Nanobody variants against a Poribacteria DUF4158 domain-containing protein

Target, a DUF4158 domain-containing protein from Poribacteria bacterium (possibly a single domain of it): MPKPTASTTYFFTQAEHEILKSICAYMVGVPCDTALDIPVITIDTFVKQLPKTLRTQLRFALFLFQWAPVIFIGKLRHFTQLDPPDAVRYIDTWAKSRLGVRRKLFRGLRDIAFLGYYSAR

Starting nanobody (VHH): QVQLVESGGALVQPGGSLRLSCAASGFTSTIVIMRWYRQAPGKEREWVAGIDYIGGSTSYEDSVKGRFTISRDDARNTVYLQMNSLKPEDTAVYYCAARVVDYSGFIRLYEYWGQGTQVTVSS

A model of the two together, with the target as the first chain:
């Protein structure tokens, strides 16, 4: 899919689009490449329609997910910088967390990734 | 309480037309995608068409493209599948499905299914 034009307004930054793209890749089990550009744009379009508090919560969840590998798997790398074995392990810490809020945030991120990727199906 | 009800399935001749309806009721959460699936005897359920409430776009499986049209009537909370130039291979039970967002906590997506309506294309 083509890149957005100058007249297109996105809610998420380009950096946040890259986080979402990587999340899509792992949740679906596909390469993280330009085939995910349309899914990520679909997610952005959906999120723009949400209440402001949920949009803010999503932005915060993306920030935590990107920056917290050091906390949960002891790696000094952001999520998008992890190699696949570490990324899979990191994702598993969210899915199996004893903290209900972490599981809820993970499920939300997974669900919007599936929405973006499978929206035409 | 939450319900999707398909209707309009019938026996029709090859080359005929039929309009299926999927009426949604009892939803307190937002429908974001509506889809039609079909399942022929002895086969896996397959996606037929979808309508995205977010962007307003429609999409179709290749074998029905140009013959089927999905549309929506928000006043009646209903989605339609207009099926033209029907062929014997279109014979199936047709299901509608709704992808729904729930905002009561963090974002959560649910999928609801109707019971299906039988379409038979036979001479």
């Amino acid at each position: 899919m083509p890149k957005p034009t100058a007249s297109t307004t996105y809610f998420f930054t380009q950096a946040e689009h890259e986080i979402l793209k990587s999340i899509c890749a792992y949740m679906v089990g596909v390469p993280c490449d330009t085939a995910l550009d349309i899914p990520v744009i679909t997610i952005d379009t959906f999120v723009k329609q949400l209440p402001k508090t949920l949009r803010t919560q999503l932005r915060f969840a993306l920030f935590l997910f990107q920056w917290a590998p050091v906390i949960f798997i002891g790696k000094l790398r952001h999520f998008t910088q992890l190699d696949p074995p570490d990324a899979v392990r990191y994702i598993d810490t969210w899915a199996k967390s004893r903290l209900g809020v972490r599981r809820k945030l993970f499920r939300g991120l997974r669900d919007i990734a599936f929405l973006g990727y499978y929206s035409a199906r | 309480q939450v319900q999707l009800v398909e209707s309009g399935g019938a026996l029709v001749q090859p080359g005929g037309s039929l309009r299926l309806s999927c009426a949604a009721s009892g939803f307190t959460s937002t429908i974001v995608i509506m889809r039609w699936y079909r399942q022929a005897p002895g086969k896996e359920r397959e996606w037929v068409a979808g309508i995205d409430y977010i962007g307003g776009s429609t999409s179709y499986e290749d074998s029905v493209k140009g013959r089927f049209t999905i549309s929506r009537d928000d006043a009646r909370n209903t989605v339609y599948l207009q099926m033209n130039s029907l062929k014997p291979e279109d014979t199936a039970v047709y299901y509608c499905a709704a992808r729904v967002v729930d905002y009561s906590g963090f974002i959560r997506l649910y999928e609801y299914w109707g019971q299906g309506t039988q379409v038979t294309v036979s001479s």

The site was mostly helical. It included a hydrophobic surface around target Phe46, Leu50, Leu54, Leu58 and Leu115, a charged patch of Arg107, Arg110 and Asp111, and the end of the chain from Tyr118 to Arg121. Residues are numbered sequentially along each chain, not by an antibody scheme. All structures and binding effects were computed, and none was measured.

1. Binder Phe106 to Tyr altered a CDR3 ring that lay against target Gln57, Leu58, Lys104, Leu105 and Gly108. The mutant ranked worse than the start, which remained the working design. It could not be placed reliably on the target, but a plausible reason is that the added hydroxyl was costly to bury in a close, largely nonpolar space.

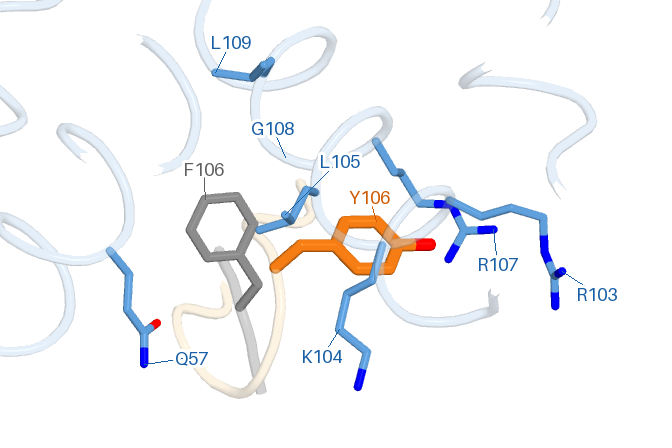
Phe106 to Tyr, overlaid on the earlier pose near target Gln57, Lys104, Leu105 and Gly108, with the old side chain gray, the new one orange and target residues blue. The close-ups each come from a single predicted structure, whose polar contacts are dashed; the discussion ignores those that don't recur across predictions.

2. Binder Arg35 to Gln replaced a CDR1 residue that hydrogen-bonded to the backbone of target Tyr118 and Arg121 and rested against Arg121. Predicted affinity was about the same, and Arg35 stayed. The glutamine only grazed Tyr118, while binder Ser59 lost its bond to target Ala120 and binder Ile107 its contact with target Leu50. These interactions apparently contributed little on balance.

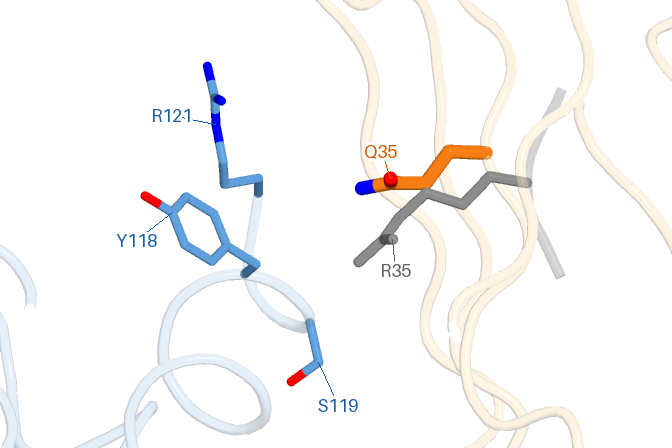
Arg35 to Gln beside target Tyr118, Ser119 and Arg121.

3. The next mutant combined binder Thr30 to Asn, Val32 to Pro, Met34 to Thr and Asp52 to Asn. Only Val32 had touched the target steadily, at Phe46. The combination was computed to be unfavorable and was dropped. No dependable binding geometry emerged. Proline restricts the backbone and threonine fills less space than methionine, so CDR1 may have changed shape, but no single substitution could be blamed.

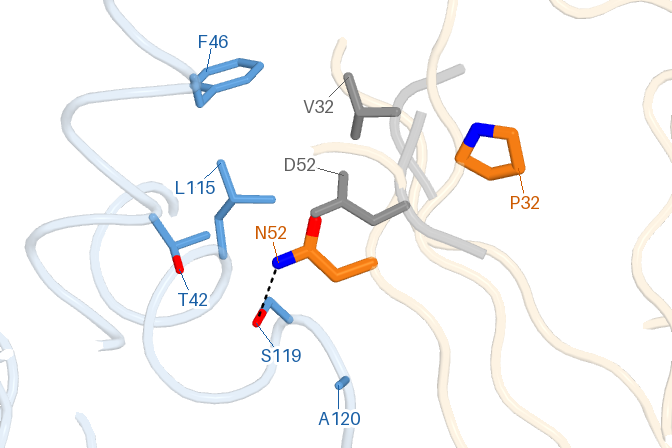
Asp52 to Asn and Val32 to Pro, with target Thr42, Phe46, Leu115 and Ser119.

4. Binder Ile107 to Phe enlarged a CDR3 side chain in contact with target Leu50 and Leu58. This mutant was predicted to bind more weakly, so isoleucine was retained. Its placement was uncertain. Both residues are hydrophobic, which suggested a problem of shape, with a rigid ring fitting less easily among the leucines.

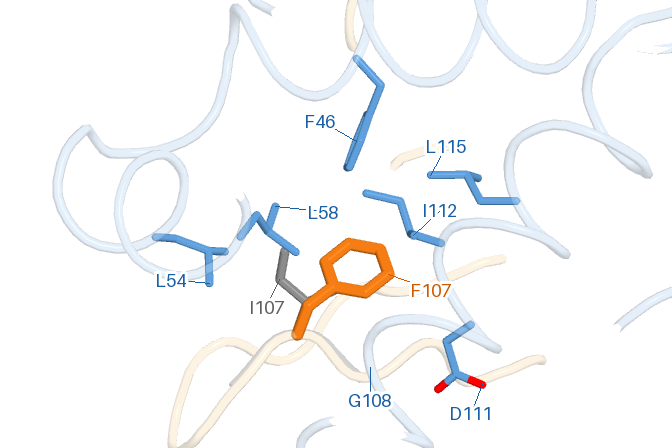
Ile107 to Phe among target Phe46, Leu54, Leu58 and Ile112.

5. Binder Ile33 to Glu put an acid in CDR1 where isoleucine had met target Leu115 and Ser119. Predicted affinity was lower, and the substitution was set aside. The modelled complex was too uncertain to show new contacts. A carboxylate next to Leu115 would probably give up water without replacing the nonpolar contact.

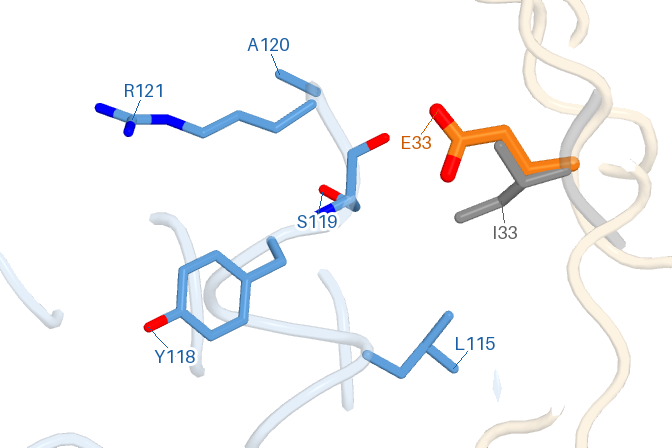
Ile33 to Glu, overlaid on the earlier pose near target Leu115, Tyr118 and Ser119.

6. Binder Gly55 to Ile added a side chain at a CDR2 position with no consistent target contact. The mutant ranked better and became the working design. Ile55 lay against target Thr45, which its neighbor Ile54 also touched. The gain likely came from covering more of that helix with nonpolar surface.

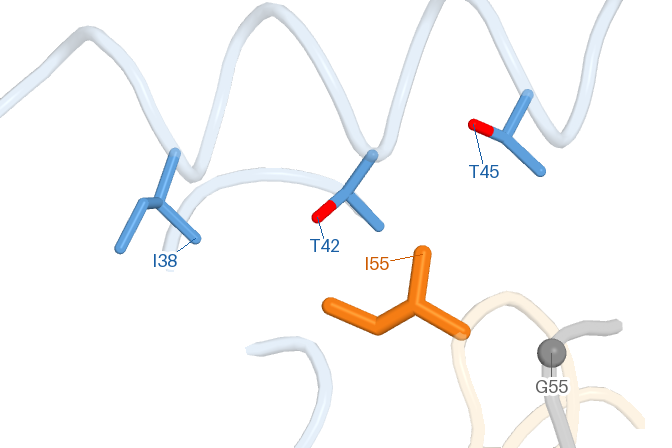
Gly55 to Ile beside target Ile38, Thr42 and Thr45.

7. Binder Thr30 to Asn, Asp52 to Asn, Ser59 to Asn and Arg99 to Tyr were made together. Asp52 had touched target Ser119, Ser59 had hydrogen-bonded to the backbone of target Ala120, and the other two had no lasting contact. The set was predicted to boost binding, and all four were carried forward. Asn52 hydrogen-bonded to the backbone and side chain of Ser119, Asn59 rested on Ala120, and Tyr99 met target Tyr118, while Asn30 stayed clear. Binder Ile33 and Arg35 also gained packing against Tyr118, and Leu109 against target Phe114, although binder Val32 and Ile107 lost touch with target Phe46 and Leu50, respectively. A closer fit around Tyr118 and Ser119 was the likely reason, but the credit belonged to the set. Since Asn30 and Asn52 had also appeared in mutant 3, suspicion there shifted toward Pro32 or Thr34.

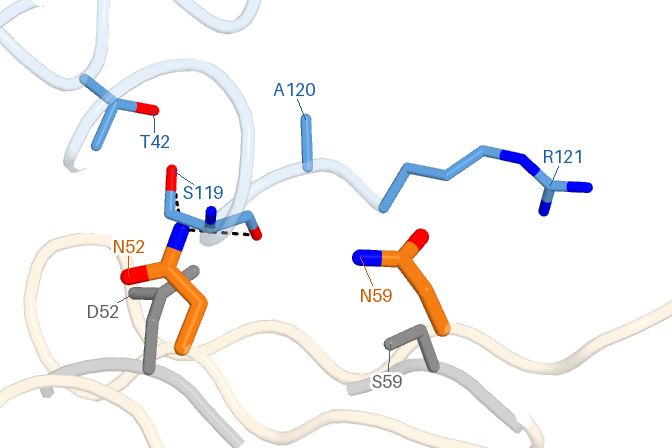
Asp52 to Asn and Ser59 to Asn, with target Thr42, Ser119, Ala120 and Arg121.

8. Binder Asn52 to Tyr exchanged the amide bonded to target Ser119 for an aromatic ring. The mutant ranked far worse and was not kept. Tyr52 hydrogen-bonded to the backbone of target Tyr118 and Arg121 and lay against Tyr118 and Ser119, but the bonds to Ser119 were gone, and binder Ile54 lost contact with target Thr42. The bulky ring may have displaced CDR2 at a cost that its new contacts could not repay.

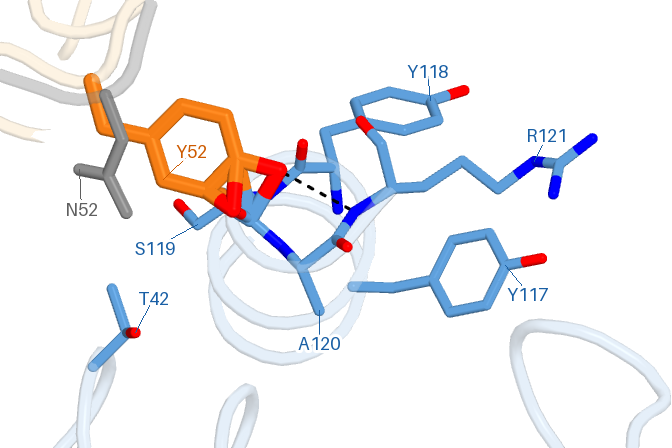
Asn52 to Tyr near target Thr42, Tyr118, Ser119 and Arg121.

9. Binder Ile107 to Lys changed a residue that now sat against target Leu54 and Leu58. Predicted affinity was much lower, and Ile107 remained. The mutant had no trustworthy placement. Burying a charge among leucines would be expensive, which may explain why lysine fared badly where even a nonpolar ring had been unfavorable.

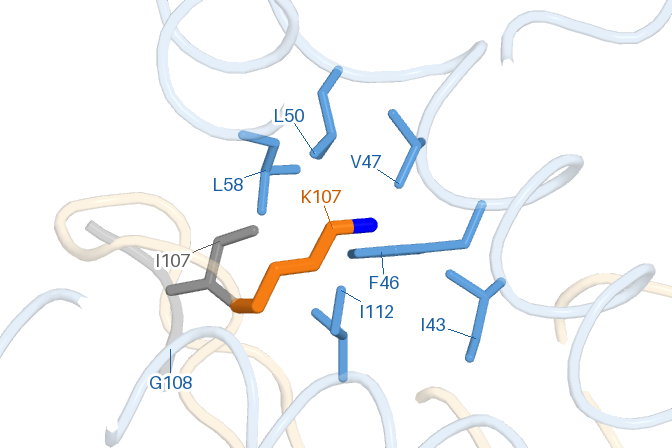
Ile107 to Lys, overlaid on the earlier pose among target Phe46, Leu50, Leu58 and Ile112.

10. Binder Asn52 to Ile swapped the hydrogen-bonding partner of target Ser119 for a nonpolar residue of similar size. The substitution was computed to be strongly unfavorable and was discarded. No reliable complex resulted. Together with the tyrosine mutant, this suggested that the position needed a side chain both compact and polar.

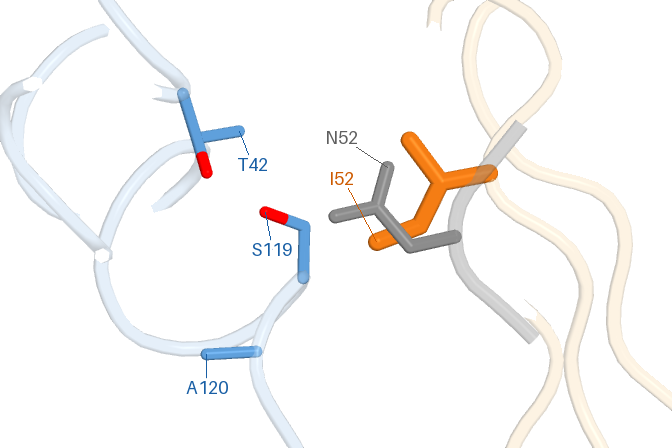
Asn52 to Ile beside target Thr42, Ser119 and Ala120.

11. Binder Leu109 to Arg replaced a CDR3 leucine that touched target Asp111, Phe114 and Leu115 and hydrogen-bonded to Asp111 through its own backbone. The mutant was predicted to bind far more weakly, so leucine stayed. Its contacts could not be assigned with confidence. Although arginine could in principle pair with Asp111, the nonpolar fit against Phe114 and Leu115 probably mattered more.

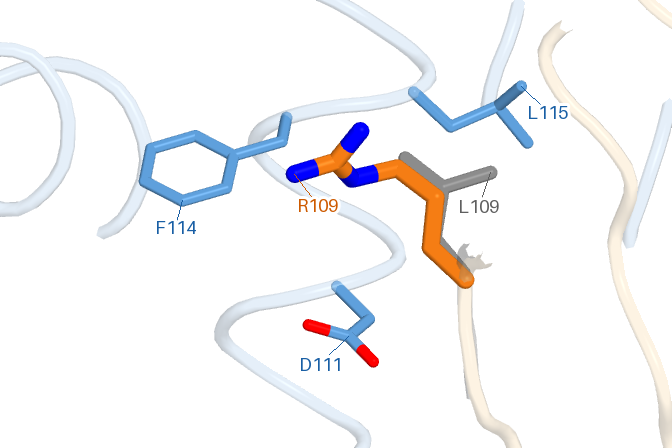
Leu109 to Arg with target Asp111, Phe114 and Leu115.

12. Binder Tyr99 to His shrank the CDR3 ring that leaned on target Tyr118. This was predicted to diminish binding, and tyrosine was retained. His99 made no persistent target contact. As a single substitution, it supported the idea that the larger ring helped by reaching Tyr118.

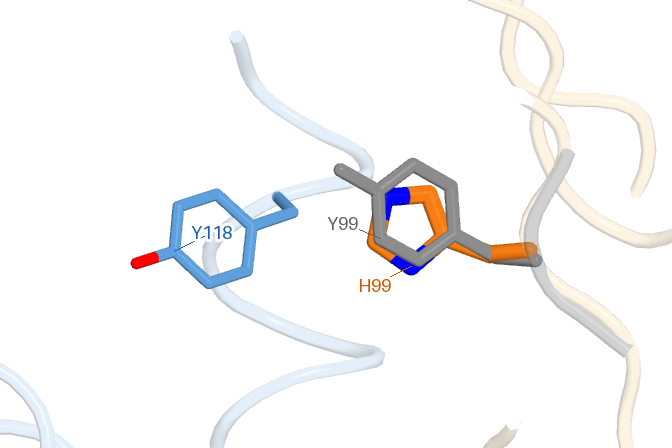
Tyr99 to His near target Tyr118.

13. Binder Leu109 to His placed a polar ring where leucine had contacted target Asp111, Phe114 and Leu115. The mutant ranked far worse, leaving the working design unchanged. Its binding geometry was unresolved. As with arginine, the likely cost was the loss of an aliphatic side chain suited to this hydrophobic face of the helix.

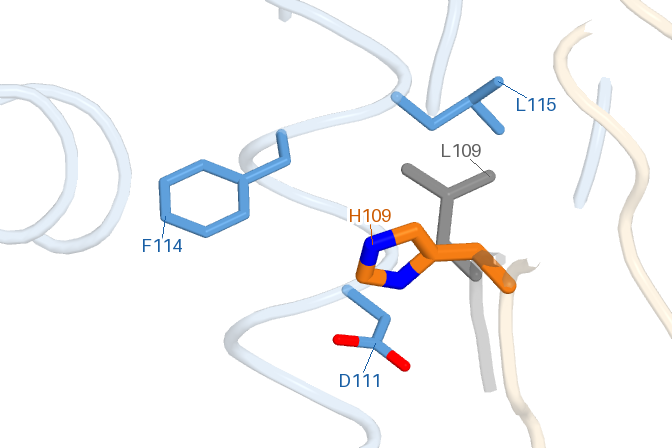
Leu109 to His with target Asp111, Phe114 and Leu115.

14. Binder Glu111 to Arg reversed the charge of a CDR3 residue that had no regular contact with the target. Predicted affinity was higher, and this mutant became the working design. Arg111 only brushed target Tyr118, so direct contacts did not explain the gain. Longer-range electrostatics or an effect on the loop's shape remained possible.

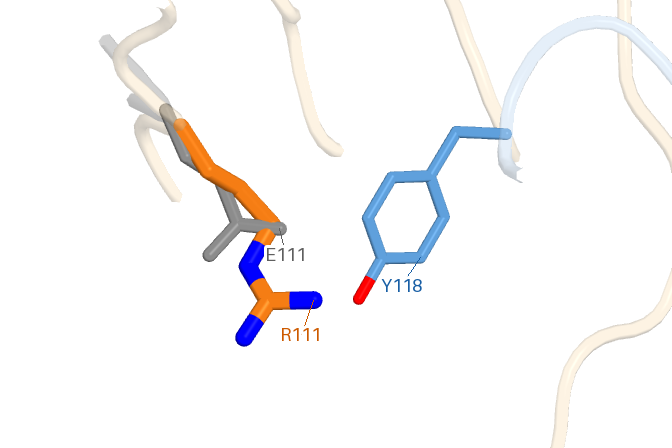
Binder Glu111 to Arg near target Tyr118.

15. Binder Arg108 to Lys kept the charge of a CDR3 residue that formed a salt bridge with target Asp111, lay against target Arg107, and sat near the like charges of Arg107 and Arg110. The mutant ranked about the same, and arginine stayed. Lys108 lacked the salt bridge and the Arg107 contact but remained near Arg110. Lost attraction may have been offset by reduced repulsion.

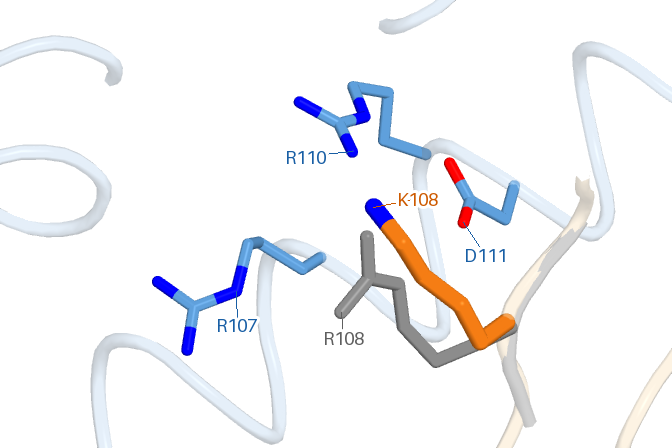
Arg108 to Lys beside target Arg107, Arg110 and Asp111.

16. Binder Ile54 to Gln, Tyr103 to Phe, Phe106 to Arg and Ile107 to Leu were combined. Ile54 had touched target Thr42, Thr45, Phe46 and Leu115, and Tyr103 had covered target Leu50, Pro51 and Leu54. Phe106 had sat among target Leu54, Gln57, Leu58, Lys104, Leu105 and Gly108, with Ile107 against target Leu58 and Ile112. Predicted affinity was far lower, and none of the four was kept. The complex could not be modelled reliably. Polar Gln54 and charged Arg106 at hydrophobic contacts were plausible causes, though the individual effects could not be separated.

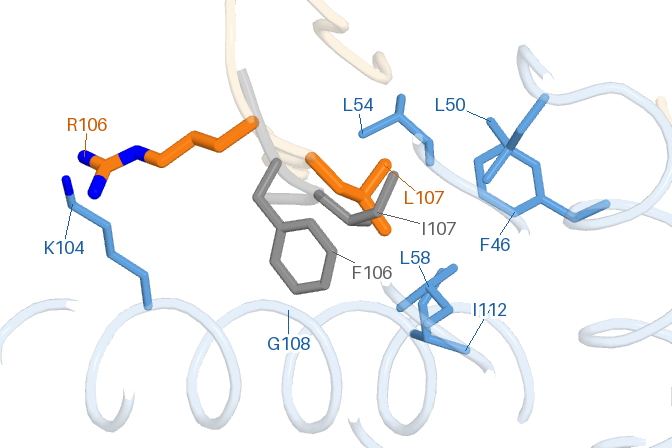
Phe106 to Arg and Ile107 to Leu, with target Leu54, Leu58, Lys104, Gly108 and Ile112.

The best design overall was mutant 14: QVQLVESGGALVQPGGSLRLSCAASGFTSNIVIMRWYRQAPGKEREWVAGINYIIGSTNYEDSVKGRFTISRDDARNTVYLQMNSLKPEDTAVYYCAAYVVDYSGFIRLYRYWGQGTQVTVSS

It carried Thr30 to Asn, Asp52 to Asn, Gly55 to Ile, Ser59 to Asn, Arg99 to Tyr and Glu111 to Arg. It ranked far better than the start, and its interface was predicted with confidence. In that model, binder Ile55 reached target Ile38, Ile41 and Thr45. Binder Asn52 and Asn59 both hydrogen-bonded to the backbone of target Ser119, and Asn52 also bonded to target Thr42.

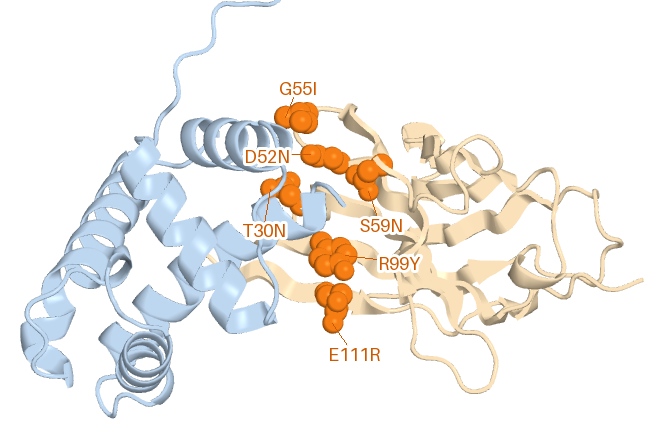
The whole final complex, with the target pale blue, the binder pale orange and side chains that differ from the start as orange spheres.

Against this target, the predictions favored a hydrophobic CDR3 core of binder Phe106, Ile107 and Leu109, set against target Leu58, Leu105, Ile112, Phe114 and Leu115. Every replacement tried at those positions ranked worse, even an added hydroxyl or a larger nonpolar side chain. They also favored aliphatic residues at binder positions 33 and 55. Binder Ile54, Val101 and Tyr103 covered the surface around target Phe46 and Leu50, although none was varied alone.

Near the end of the target chain, the predictions favored a compact hydrogen-bonding residue such as Asn at binder position 52, facing target Ser119, and Tyr at 99, against target Tyr118. Arg was preferred to Glu at binder position 111 for unclear reasons, while Gln at 35 and Lys at 108 made little difference despite the polar bonds they gave up. The substitutions to avoid, by these predictions, were Glu at 33, Tyr at 106, a charge or a ring at 107 or 109, and a bulky or nonpolar residue at 52.